Substitutions in an antibody Fv against an Acidaminobacter protein

The target was a putative Se/S carrier protein-like domain-containing protein from Acidaminobacter.

Target sequence: MADTYLIATFHTHAGALKFERKLKAVDESCKLMPVPRKISSSCGVCARFSFEDYQDLVFEDLDAVYRVNGQEFLRLWTNEVD

Starting Fv, numbered sequentially along each chain: VH: QVQLQESGPGLVKPSETLSLTCTVSGGSVSSSYYYWGWIRQPPGKGLEWIGSIDYRGYASYNPSLKSRVTISVDTSKNQFSLKMNSMTAADTAVYYCARIEIDVISLGGPSTPGMKLYWGQGTLVTVSS VL: QSALTQPPSVSGAPGQRVAISCTGSSANFARGNYVHWYQQLPRTAPKLLIYGNDKRASGVPDRFSGSQSGTSASLVITGLQPEDEADYFCQSSTNNARDLVFGTGTKVTVL

Here is the predicted structure of the unmutated complex.
């Protein structure tokens, strides 16, 4: 089975911390890590996570969500305003 | 080489439920690279997105139709389906199934702009007594 | 939510240039929300014509071109030919990048 996961990007570092708290509220977790090189983001930190129902957790500082499959990033969601 | 074929009744009585199935060949409904969608077009009019479903069975719907629409996927038959309740004459349309590409950013090659559609042939559904 | 706005019709003589506008909200044109164009010949399914704002699909002649700027996109047909008579639809996404929105459609008539 291919190793796949989700990453979330944010407009600010505070957004990453808020996302982490939102995941904890639904008994999920994430690993904060540097944004991968080809991914455009104003914040250099992203959250690696597995929670597929992330659209229930969206908020103003959430920039985008990707599924990572090997060396490919599938953009699943993006904020309506950049 | 992917092919999508709609099937189902061409005539539905008012207030009844439309049920359509899209059979996929040359590809898999289980692919994480696609959404599987339904679009309709009333005769002589424009296109309306109904909704889509992903490989895990998570669906998204047009808010104006959401209360009466259900999309589902059957991986064993390589099919996805549309049910639309409470049909009226205003729902008379050609119904298309479609494969929707997810946007891909590739580290090792060119990135692919996503959310473009590959369409089935369409099937006319008439709502009449 | 709202359809992308296109002119209902445009016309031109063979060999002329026609342009079709496609206008929406800032969300429809946000980062990563590409505009695609479909050609629909009478009684047929739409077929991908332009994708990713400005890229031609396989087999599409170079007389078709697309562009996007601000909250507007444009499809241009140069050297208009009789077989170009069709309906043309733009398509992008809503504020949920997964949720699709189509343009109102433009009938191109070749005089």
């Amino acid at each position: 089975m291919a190793d796949t996961y989700l990453i979330a990007t944010f407009h600010t570092h505070a957004g990453a911390l808020k996302f982490e708290r939102k995941l904890k509220a639904v008994d999920e977790s994430c690993k904060l890590m540097p944004v991968p090189r080809k991914i455009s983001s104003s914040c250099g930190v992203c959250a690696r996570f597995s929670f597929e129902d992330y659209q229930d957790l969206v908020f103003e500082d959430l920039d985008a969500v990707y599924r990572v499959n090997g060396q490919e990033f599938l953009r699943l969601w993006t904020n309506e305003v950049d | 080489q992917v092919q999508l074929q709609e099937s189902g009744p061409g005539l539905v009585k008012p207030s009844e439920t439309l049920s359509l199935t899209c059979t996929v060949s040359g590809g898999s409904v289980s692919s994480s690279y696609y959404y599987w969608g339904w679009i309709r077009q009333p005769p002589g009019k424009g296109l309306e997105w109904i909704g889509s479903i992903d490989y895990r069975g998570y669906a998204s719907y047009n808010p104006s139709l959401k209360s009466r629409v259900t999309i589902s996927v059957d991986t064993s038959k390589n099919q996805f389906s549309l049910k639309m309740n409470s049909m009226t004459a205003a729902d008379t349309a050609v119904y298309y199934c479609a494969r929707i590409e997810i946007d891909v950013i590739s580290l090792g090659g060119p990135s692919t702009p996503g959310m473009k559609l590959y369409w089935g042939q369409g099937t006319l559904v008439t709502v009449s007594s | 939510q709202s359809a992308l706005t296109q002119p209902p019709s445009v016309s031109g003589a063979p060999g002329q240039r026609v342009a079709i506008s496609c206008t929406g909200s800032s969300a429809n044109f946000a980062r990563g929300n590409y505009v695609h164009w479909y050609q629909q010949l009478p009684r047929t399914a739409p077929k991908l014509l332009i994708y990713g704002n400005d890229k031609r699909a396989s087999g599409v002649p170079d007389r078709f071109s697309g562009s996007q700027s601000g909250t507007s996109a444009s499809l241009v047909i140069t050297g208009l030919q009789p077989e170009d008579e069709a309906d043309y639809f733009c398509q992008s996404s809503t504020n949920n990048a997964r949720d699709l929105v189509f343009g109102t459609g433009t009938k191109v008539t070749v005089l």

The structures and binding effects described here, however plausible, were computed and not measured.

With A to K at position 30 of VL, the Fv was predicted to grip the target better. The alanine, in CDR-L1, had only grazed target E80 and D82. The lysine reached further, hydrogen bonding to target T78 and the backbone of N79 and resting against D82, although VL R31 lost its salt bridge to target D63. A long, positive side chain probably suited this acidic tail, and the variant became the baseline.

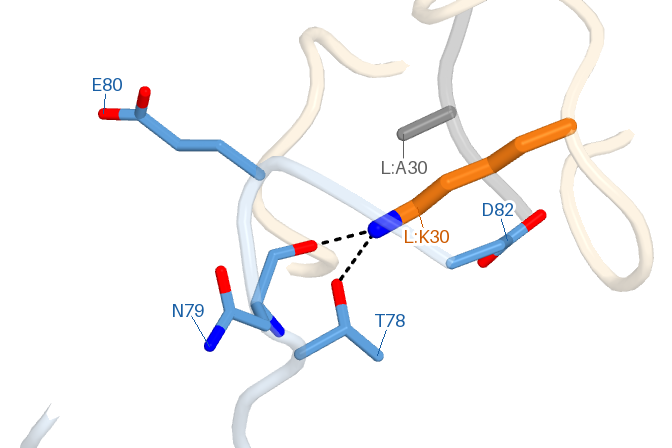
VL A to K at position 30 beside target T78, N79, E80 and D82, with the old side chain gray, the new one orange and target residues blue. Here and below, any dashes link polar atoms that lie close in one sampled model; the text counts only contacts that most of the models share.

A variant carried S to Y at position 106 of VH and R to K at position 98 of VL; predicted affinity fell far below the baseline. In CDR-H3, the tyrosine kept the serine's backbone hydrogen bond to target K38 and added contact with E72. The lysine, like the arginine before it, only brushed the target. Elsewhere, VH Y58 lost its hold on target Q55, and VL K30 its bond to T78. These shifts did not clearly explain so large a decline.

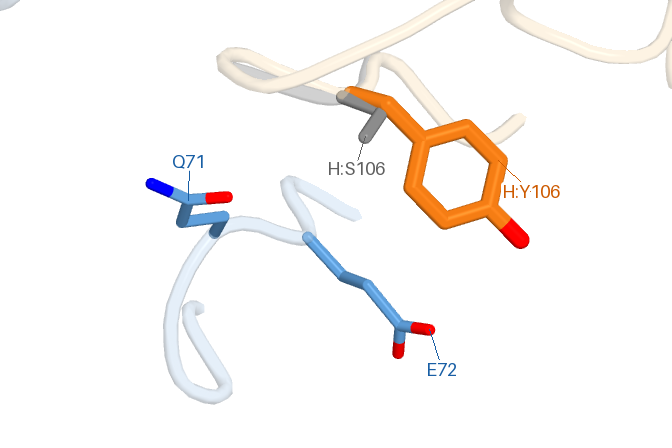
VH S to Y at position 106, with target Q71 and E72.

Given I to Y at position 102 and L to F at position 107, both in VH, the variant was expected to fall far short of the baseline in binding. The isoleucine had lain against target L74 and L76, whereas the tyrosine met only L76. The phenylalanine kept the leucine's contacts and added target P36, but hydrogen bonds from the VH G109 backbone to target K38 and from VL N33 to target R75 disappeared. Either ring may have been too bulky for the way CDR-H3 sat.

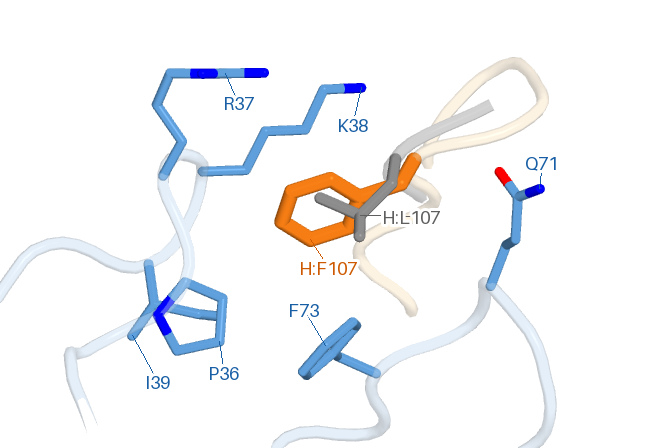
VH L to F at position 107 among target P36, R37, K38, I39, Q71 and F73.

Two substitutions were made together: Y to S at position 33 of VH and R to Q at position 98 of VL. The modelled outcome for binding was a steep decline. The CDR-H1 tyrosine had hydrogen bonded to target N69 and E72 while lying against E72 and L74, and the much shorter serine made no lasting contact. Since VL R98 had only skimmed target L76, the missing tyrosine was the likelier cause, though it was not tested alone.

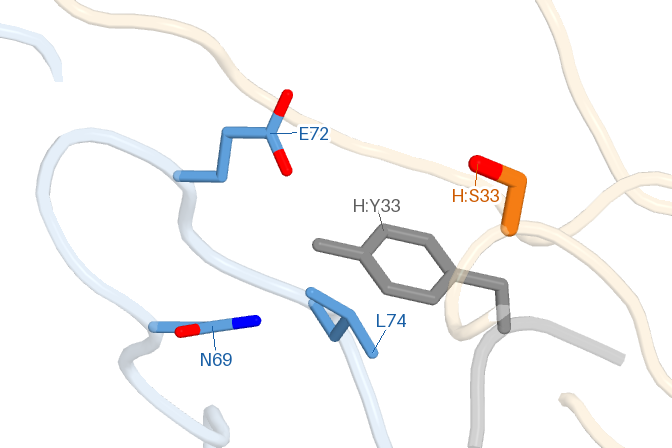
VH Y to S at position 33, with target N69, E72 and L74.

With L to F at position 107 of VH and R to Q at position 31 of VL, the Fv was predicted to grip far less well. The glutamine gave up the arginine's hydrogen bond to target S40. The phenylalanine spread onto target P36 and R37, and VH G109 again lost its backbone bond to target K38. That recurrence suggested that the ring disturbed the neighbouring loop, although a second substitution accompanied it each time.

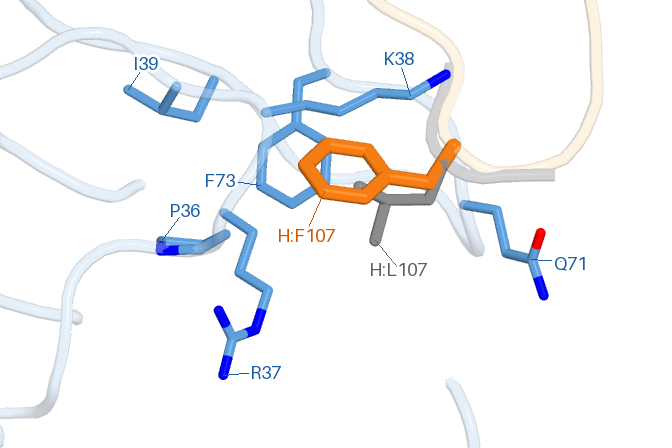
VH L to F at position 107, shown with target P36 through I39, Q71 and F73.

The next variant combined Y to D at position 55 and D to T at position 103, both in VH; computed affinity rose above the baseline. Position 55, in CDR-H2, lost only a faint touch on target R67. The threonine kept the backbone pairing with target R75 but traded the aspartate's salt bridge for close packing. VH R56 also settled against target R67 and VH I105 against Y66, while VH I102 left L76. The salt bridge appeared dispensable, but neither substitution could take sole credit. Both were carried forward.

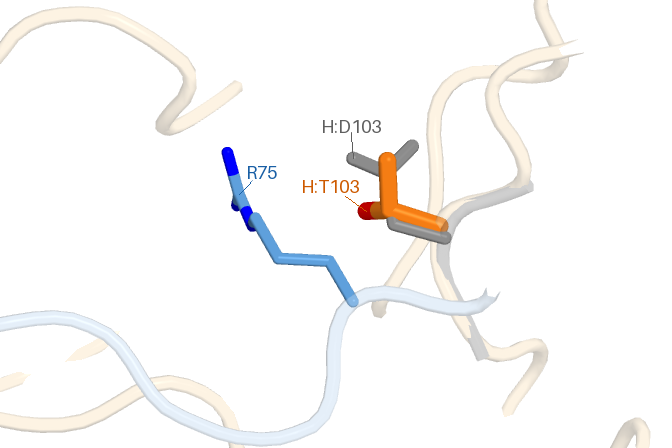
VH D to T at position 103 beside target R75.

Given I to E at position 102 of VH, the variant was expected to bind far more weakly than the baseline. The glutamate still touched target L74, as the isoleucine had, and gained a salt bridge to R75. However, VH Y33 lost its hydrogen bond to target N69 and its packing against E72. Placing a carboxylate against a leucine probably cost more in lost hydration than the new ion pair repaid.

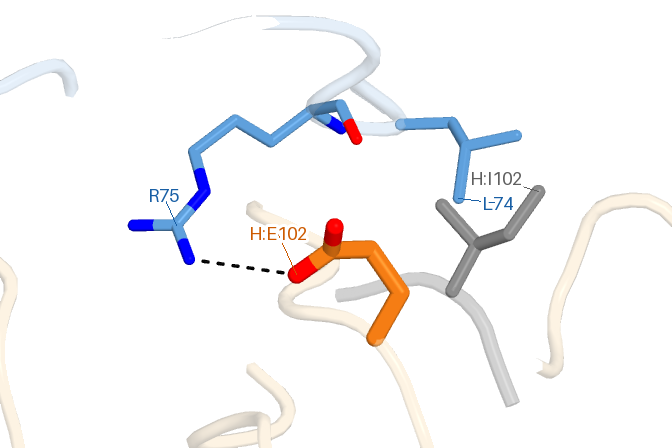
VH I to E at position 102, with target L74 and R75.

One substitution was made in CDR-L3: N to D at position 95 of VL. The predicted outcome for binding was essentially no change. The asparagine had touched and hydrogen bonded to target E80, whereas the aspartate set a like charge beside it. VL K30 meanwhile gained contact with target T78. That gain, or mobility of the target's tail, may have softened the repulsion. The baseline was kept.

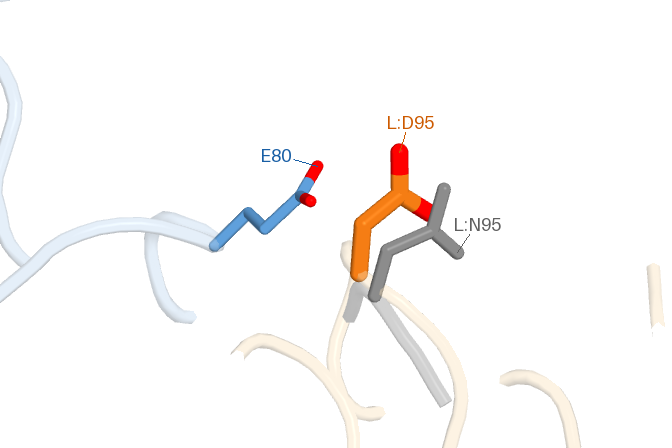
VL N to D at position 95 beside target E80.

With V to Y at position 104 and I to V at position 105, both in VH, the modelled grip was far worse. The original valine had rested on target E72, and the isoleucine had fitted against K38, I39 and Y66 while pairing its backbone with F73. The variant could not be placed reliably on the target, so its contacts were unknown. Enlarging one side chain and trimming its neighbour may have spoiled the fit along the target's strand.

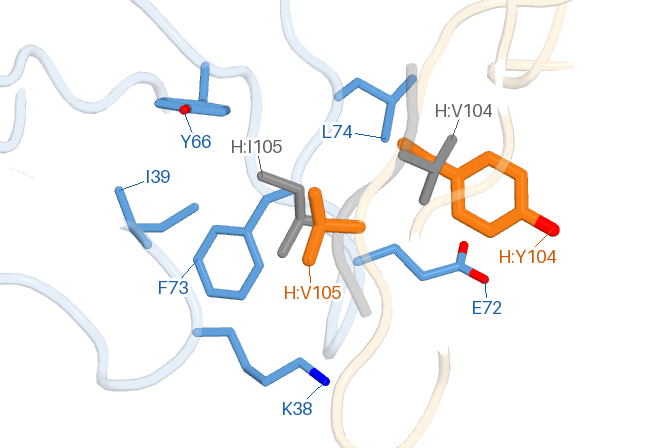
VH V to Y at position 104 and I to V at position 105, with target K38, I39, Y66, E72, F73 and L74.

Another variant bore Y to R at position 33 and R to N at position 56, both in VH; predicted affinity decreased from the baseline. The new arginine formed a salt bridge with target E72 but abandoned the tyrosine's contacts with N69 and L74. At position 56, a salt bridge to target E52 and packing against E52 and R67 gave way to a hydrogen bond with E52. Both sites lost close surface contact, which the polar interactions apparently did not replace.

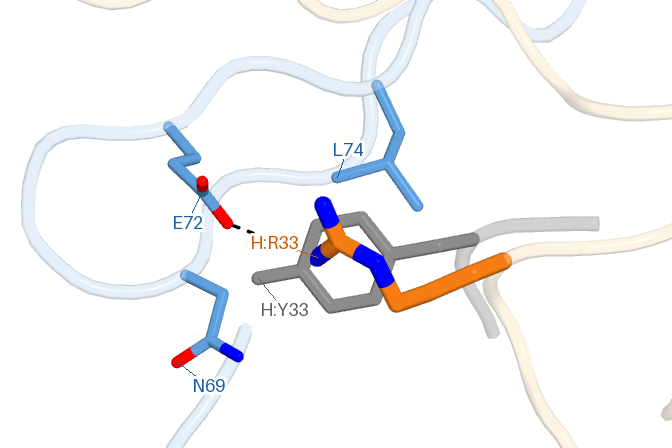
VH Y to R at position 33, with target N69, E72 and L74.

Given S to K at position 32 and Y to K at position 33, both in VH, the variant was expected to fall short of the baseline in binding. VH K33 paired with target E72 but lacked the tyrosine's other contacts. VH K32, replacing a serine that had skimmed target L74, lay against the similarly charged R67. Repulsion there may have contributed, but serine, arginine and lysine at position 33 had now all accompanied declines, pointing to a preference for tyrosine.

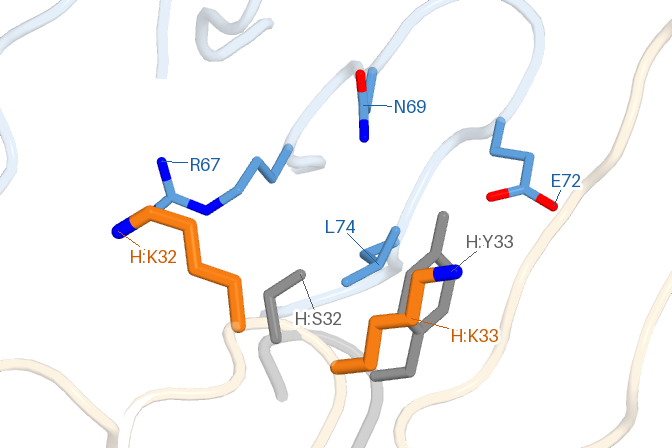
VH S to K at position 32 and Y to K at position 33, with target R67, N69, E72 and L74.

The Fv next received T to K at position 103 of VH and K to R at position 30 of VL. The computed outcome for binding was a decline. VH K103 preserved the backbone pairing and packing with target R75 but brought a positive charge close to it. VL R30 merely leaned on target D82, losing the lysine's salt bridge there and its hydrogen bonds to T78 and N79. Either the repulsion or a poorer fit at the tail could have been responsible.

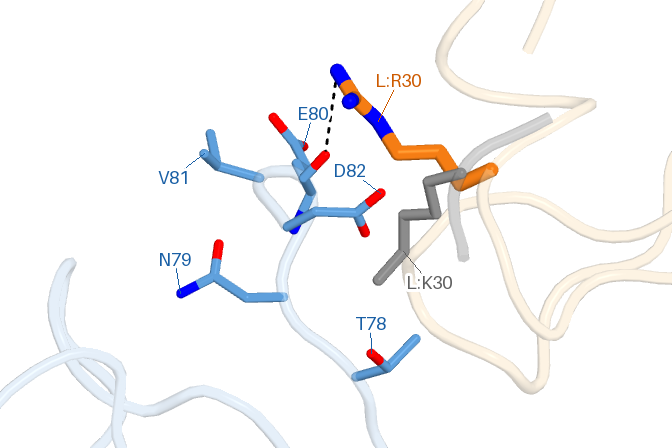
VL K to R at position 30, with target T78 through D82.

With Y to N at position 58 of VH and T to I at position 94 of VL, the Fv was predicted to hold the target more tightly. The CDR-H2 asparagine surrendered the tyrosine's hydrogen bond and packing with target Q55. The CDR-L3 isoleucine just reached target E80, where the threonine had made no stable contact, and nearby VL N96 came to rest on target W77. The contacts did not readily explain the gain. Both substitutions entered the baseline.

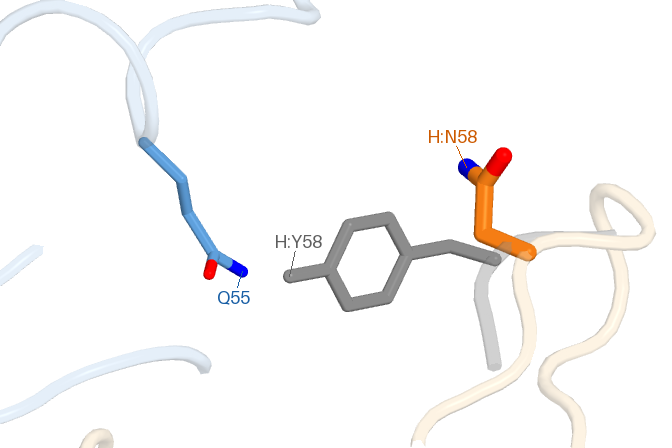
VH Y to N at position 58 beside target Q55.

A variant paired I to D at position 105 of VH with K to H at position 30 of VL; modelled affinity dropped far below the baseline. No dependable bound arrangement emerged. The isoleucine had nestled against target K38 and I39, a partly hydrophobic site that probably disfavoured a short, charged side chain. Histidine, shorter than lysine and mostly neutral, also seemed unlikely to reproduce the contacts with target N79 and E80.

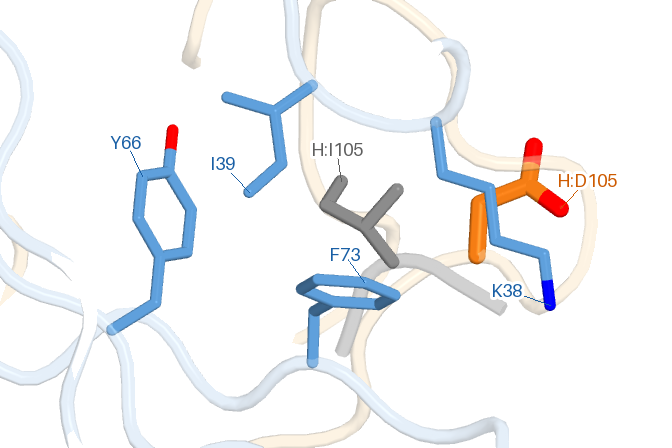
VH I to D at position 105 among target K38, I39, Y66 and F73.

Given I to V at position 94 and A to M at position 97, both in VL, the variant was expected to bind about as well as the baseline. Valine grazed target E80 as isoleucine had, and methionine took over the alanine's contact with target T78. These CDR-L3 positions seemed tolerant of changes in size, and neither substitution was retained.

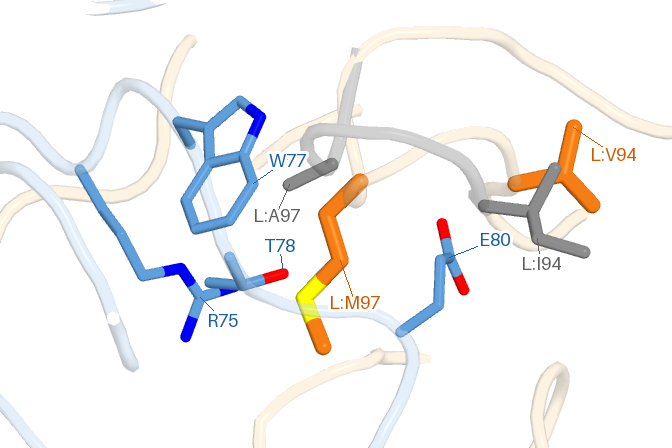
VL I to V at position 94 and A to M at position 97, with target R75, W77, T78 and E80.

Two other substitutions were introduced: I to F at position 105 of VH and N to D at position 96 of VL. The predicted result was weaker binding. The phenylalanine kept target I39 and the backbone bond to F73 but shifted from K38 toward Y66 and R75. The aspartate exchanged contact with target W77 for a salt bridge to R75, and VH T103 lost its packing against that arginine. Crowding around target R75 was a possible cause, to which either substitution could have contributed.

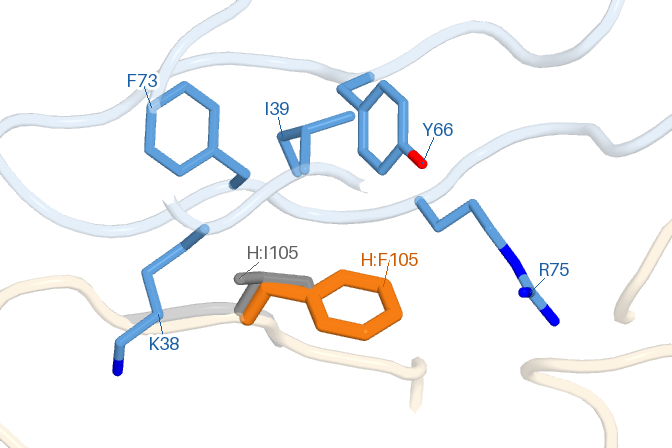
VH I to F at position 105, with target K38, I39, Y66, F73 and R75.

With G to V at position 108 of VH and R to K at position 31 of VL, the computed grip was about the same. The valine made fuller contact with target Q71 than the glycine had. The lysine kept a backbone hydrogen bond to target D82 but lost the arginine's bond to S40 and salt bridge to D63. The effects may have cancelled, or each may have been small. The baseline stood.

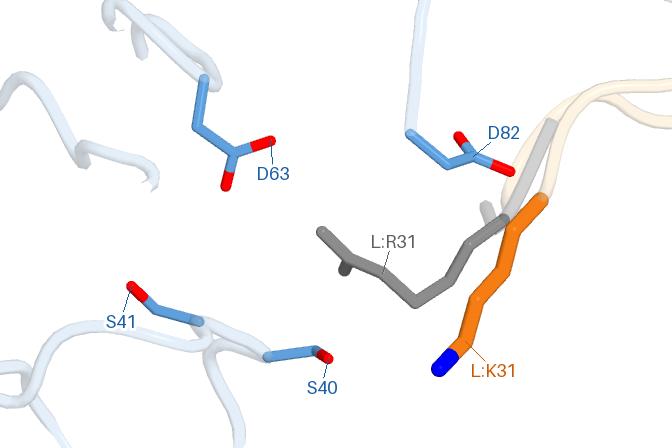
VL R to K at position 31, with target S40, S41, D63 and D82.

A variant carried I to D at position 102 of VH and A to D at position 27 of VL; predicted affinity decreased sharply, and no trustworthy placement on the target was found. The isoleucine had lain against target L74, while the alanine had only brushed E80. An aspartate near the acidic tail may have been repelled, but the earlier result with glutamate alone suggested that an acid at VH position 102 was damaging in itself.

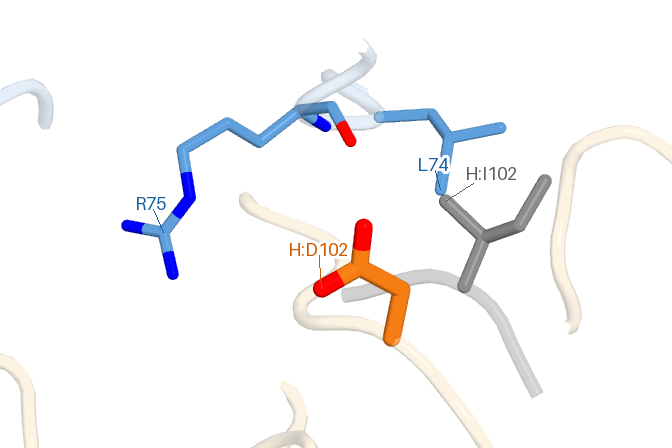
VH I to D at position 102, with target L74 and R75.

The best design overall carried Y to D at position 55, Y to N at position 58 and D to T at position 103 in VH, with A to K at position 30 and T to I at position 94 in VL. It was predicted to bind far better than the starting Fv, and its interface was modelled with confidence.

Final Fv: VH: QVQLQESGPGLVKPSETLSLTCTVSGGSVSSSYYYWGWIRQPPGKGLEWIGSIDDRGNASYNPSLKSRVTISVDTSKNQFSLKMNSMTAADTAVYYCARIEITVISLGGPSTPGMKLYWGQGTLVTVSS VL: QSALTQPPSVSGAPGQRVAISCTGSSANFKRGNYVHWYQQLPRTAPKLLIYGNDKRASGVPDRFSGSQSGTSASLVITGLQPEDEADYFCQSSINNARDLVFGTGTKVTVL

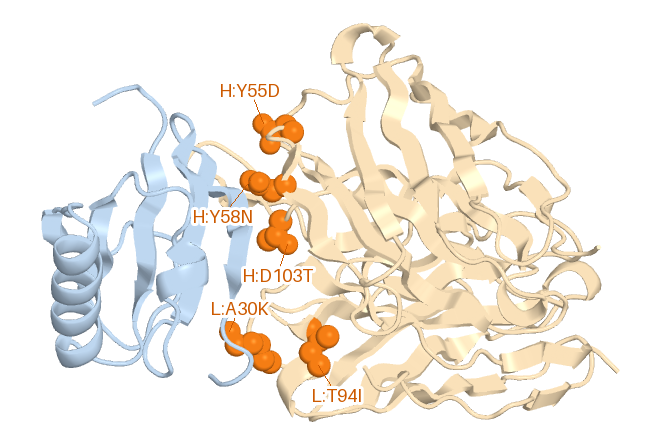
The whole final complex, with the target pale blue, the Fv pale orange and side chains that differ from the start as orange spheres.

The predictions favoured a binder whose CDR-H3 ran along the target's strand, with the backbones of VH T103, I105 and L107 bonded to those of target R75, F73 and Q71. Aliphatic side chains of the original size did best there: isoleucine at VH positions 102 and 105, valine at 104 and leucine at 107, alongside a neutral threonine at 103. Around that core, they favoured tyrosine at VH position 33, spanning target N69, E72 and L74, and lysine at VL position 30, reaching the acidic tail. Arginine at VH position 56, paired with target E52, was also retained, though its contribution was never isolated.

The clearest thing to avoid was an acid at VH position 102. Variants with paired substitutions also argued against aromatic rings at VH positions 102 and 104 through 107, an acid at 105, a positive charge at 103, and the loss of VH Y33. VL positions 94, 95 and 97 were more forgiving. New salt bridges to target E72 or R75 brought no predicted gain in variants that also disturbed the existing fit.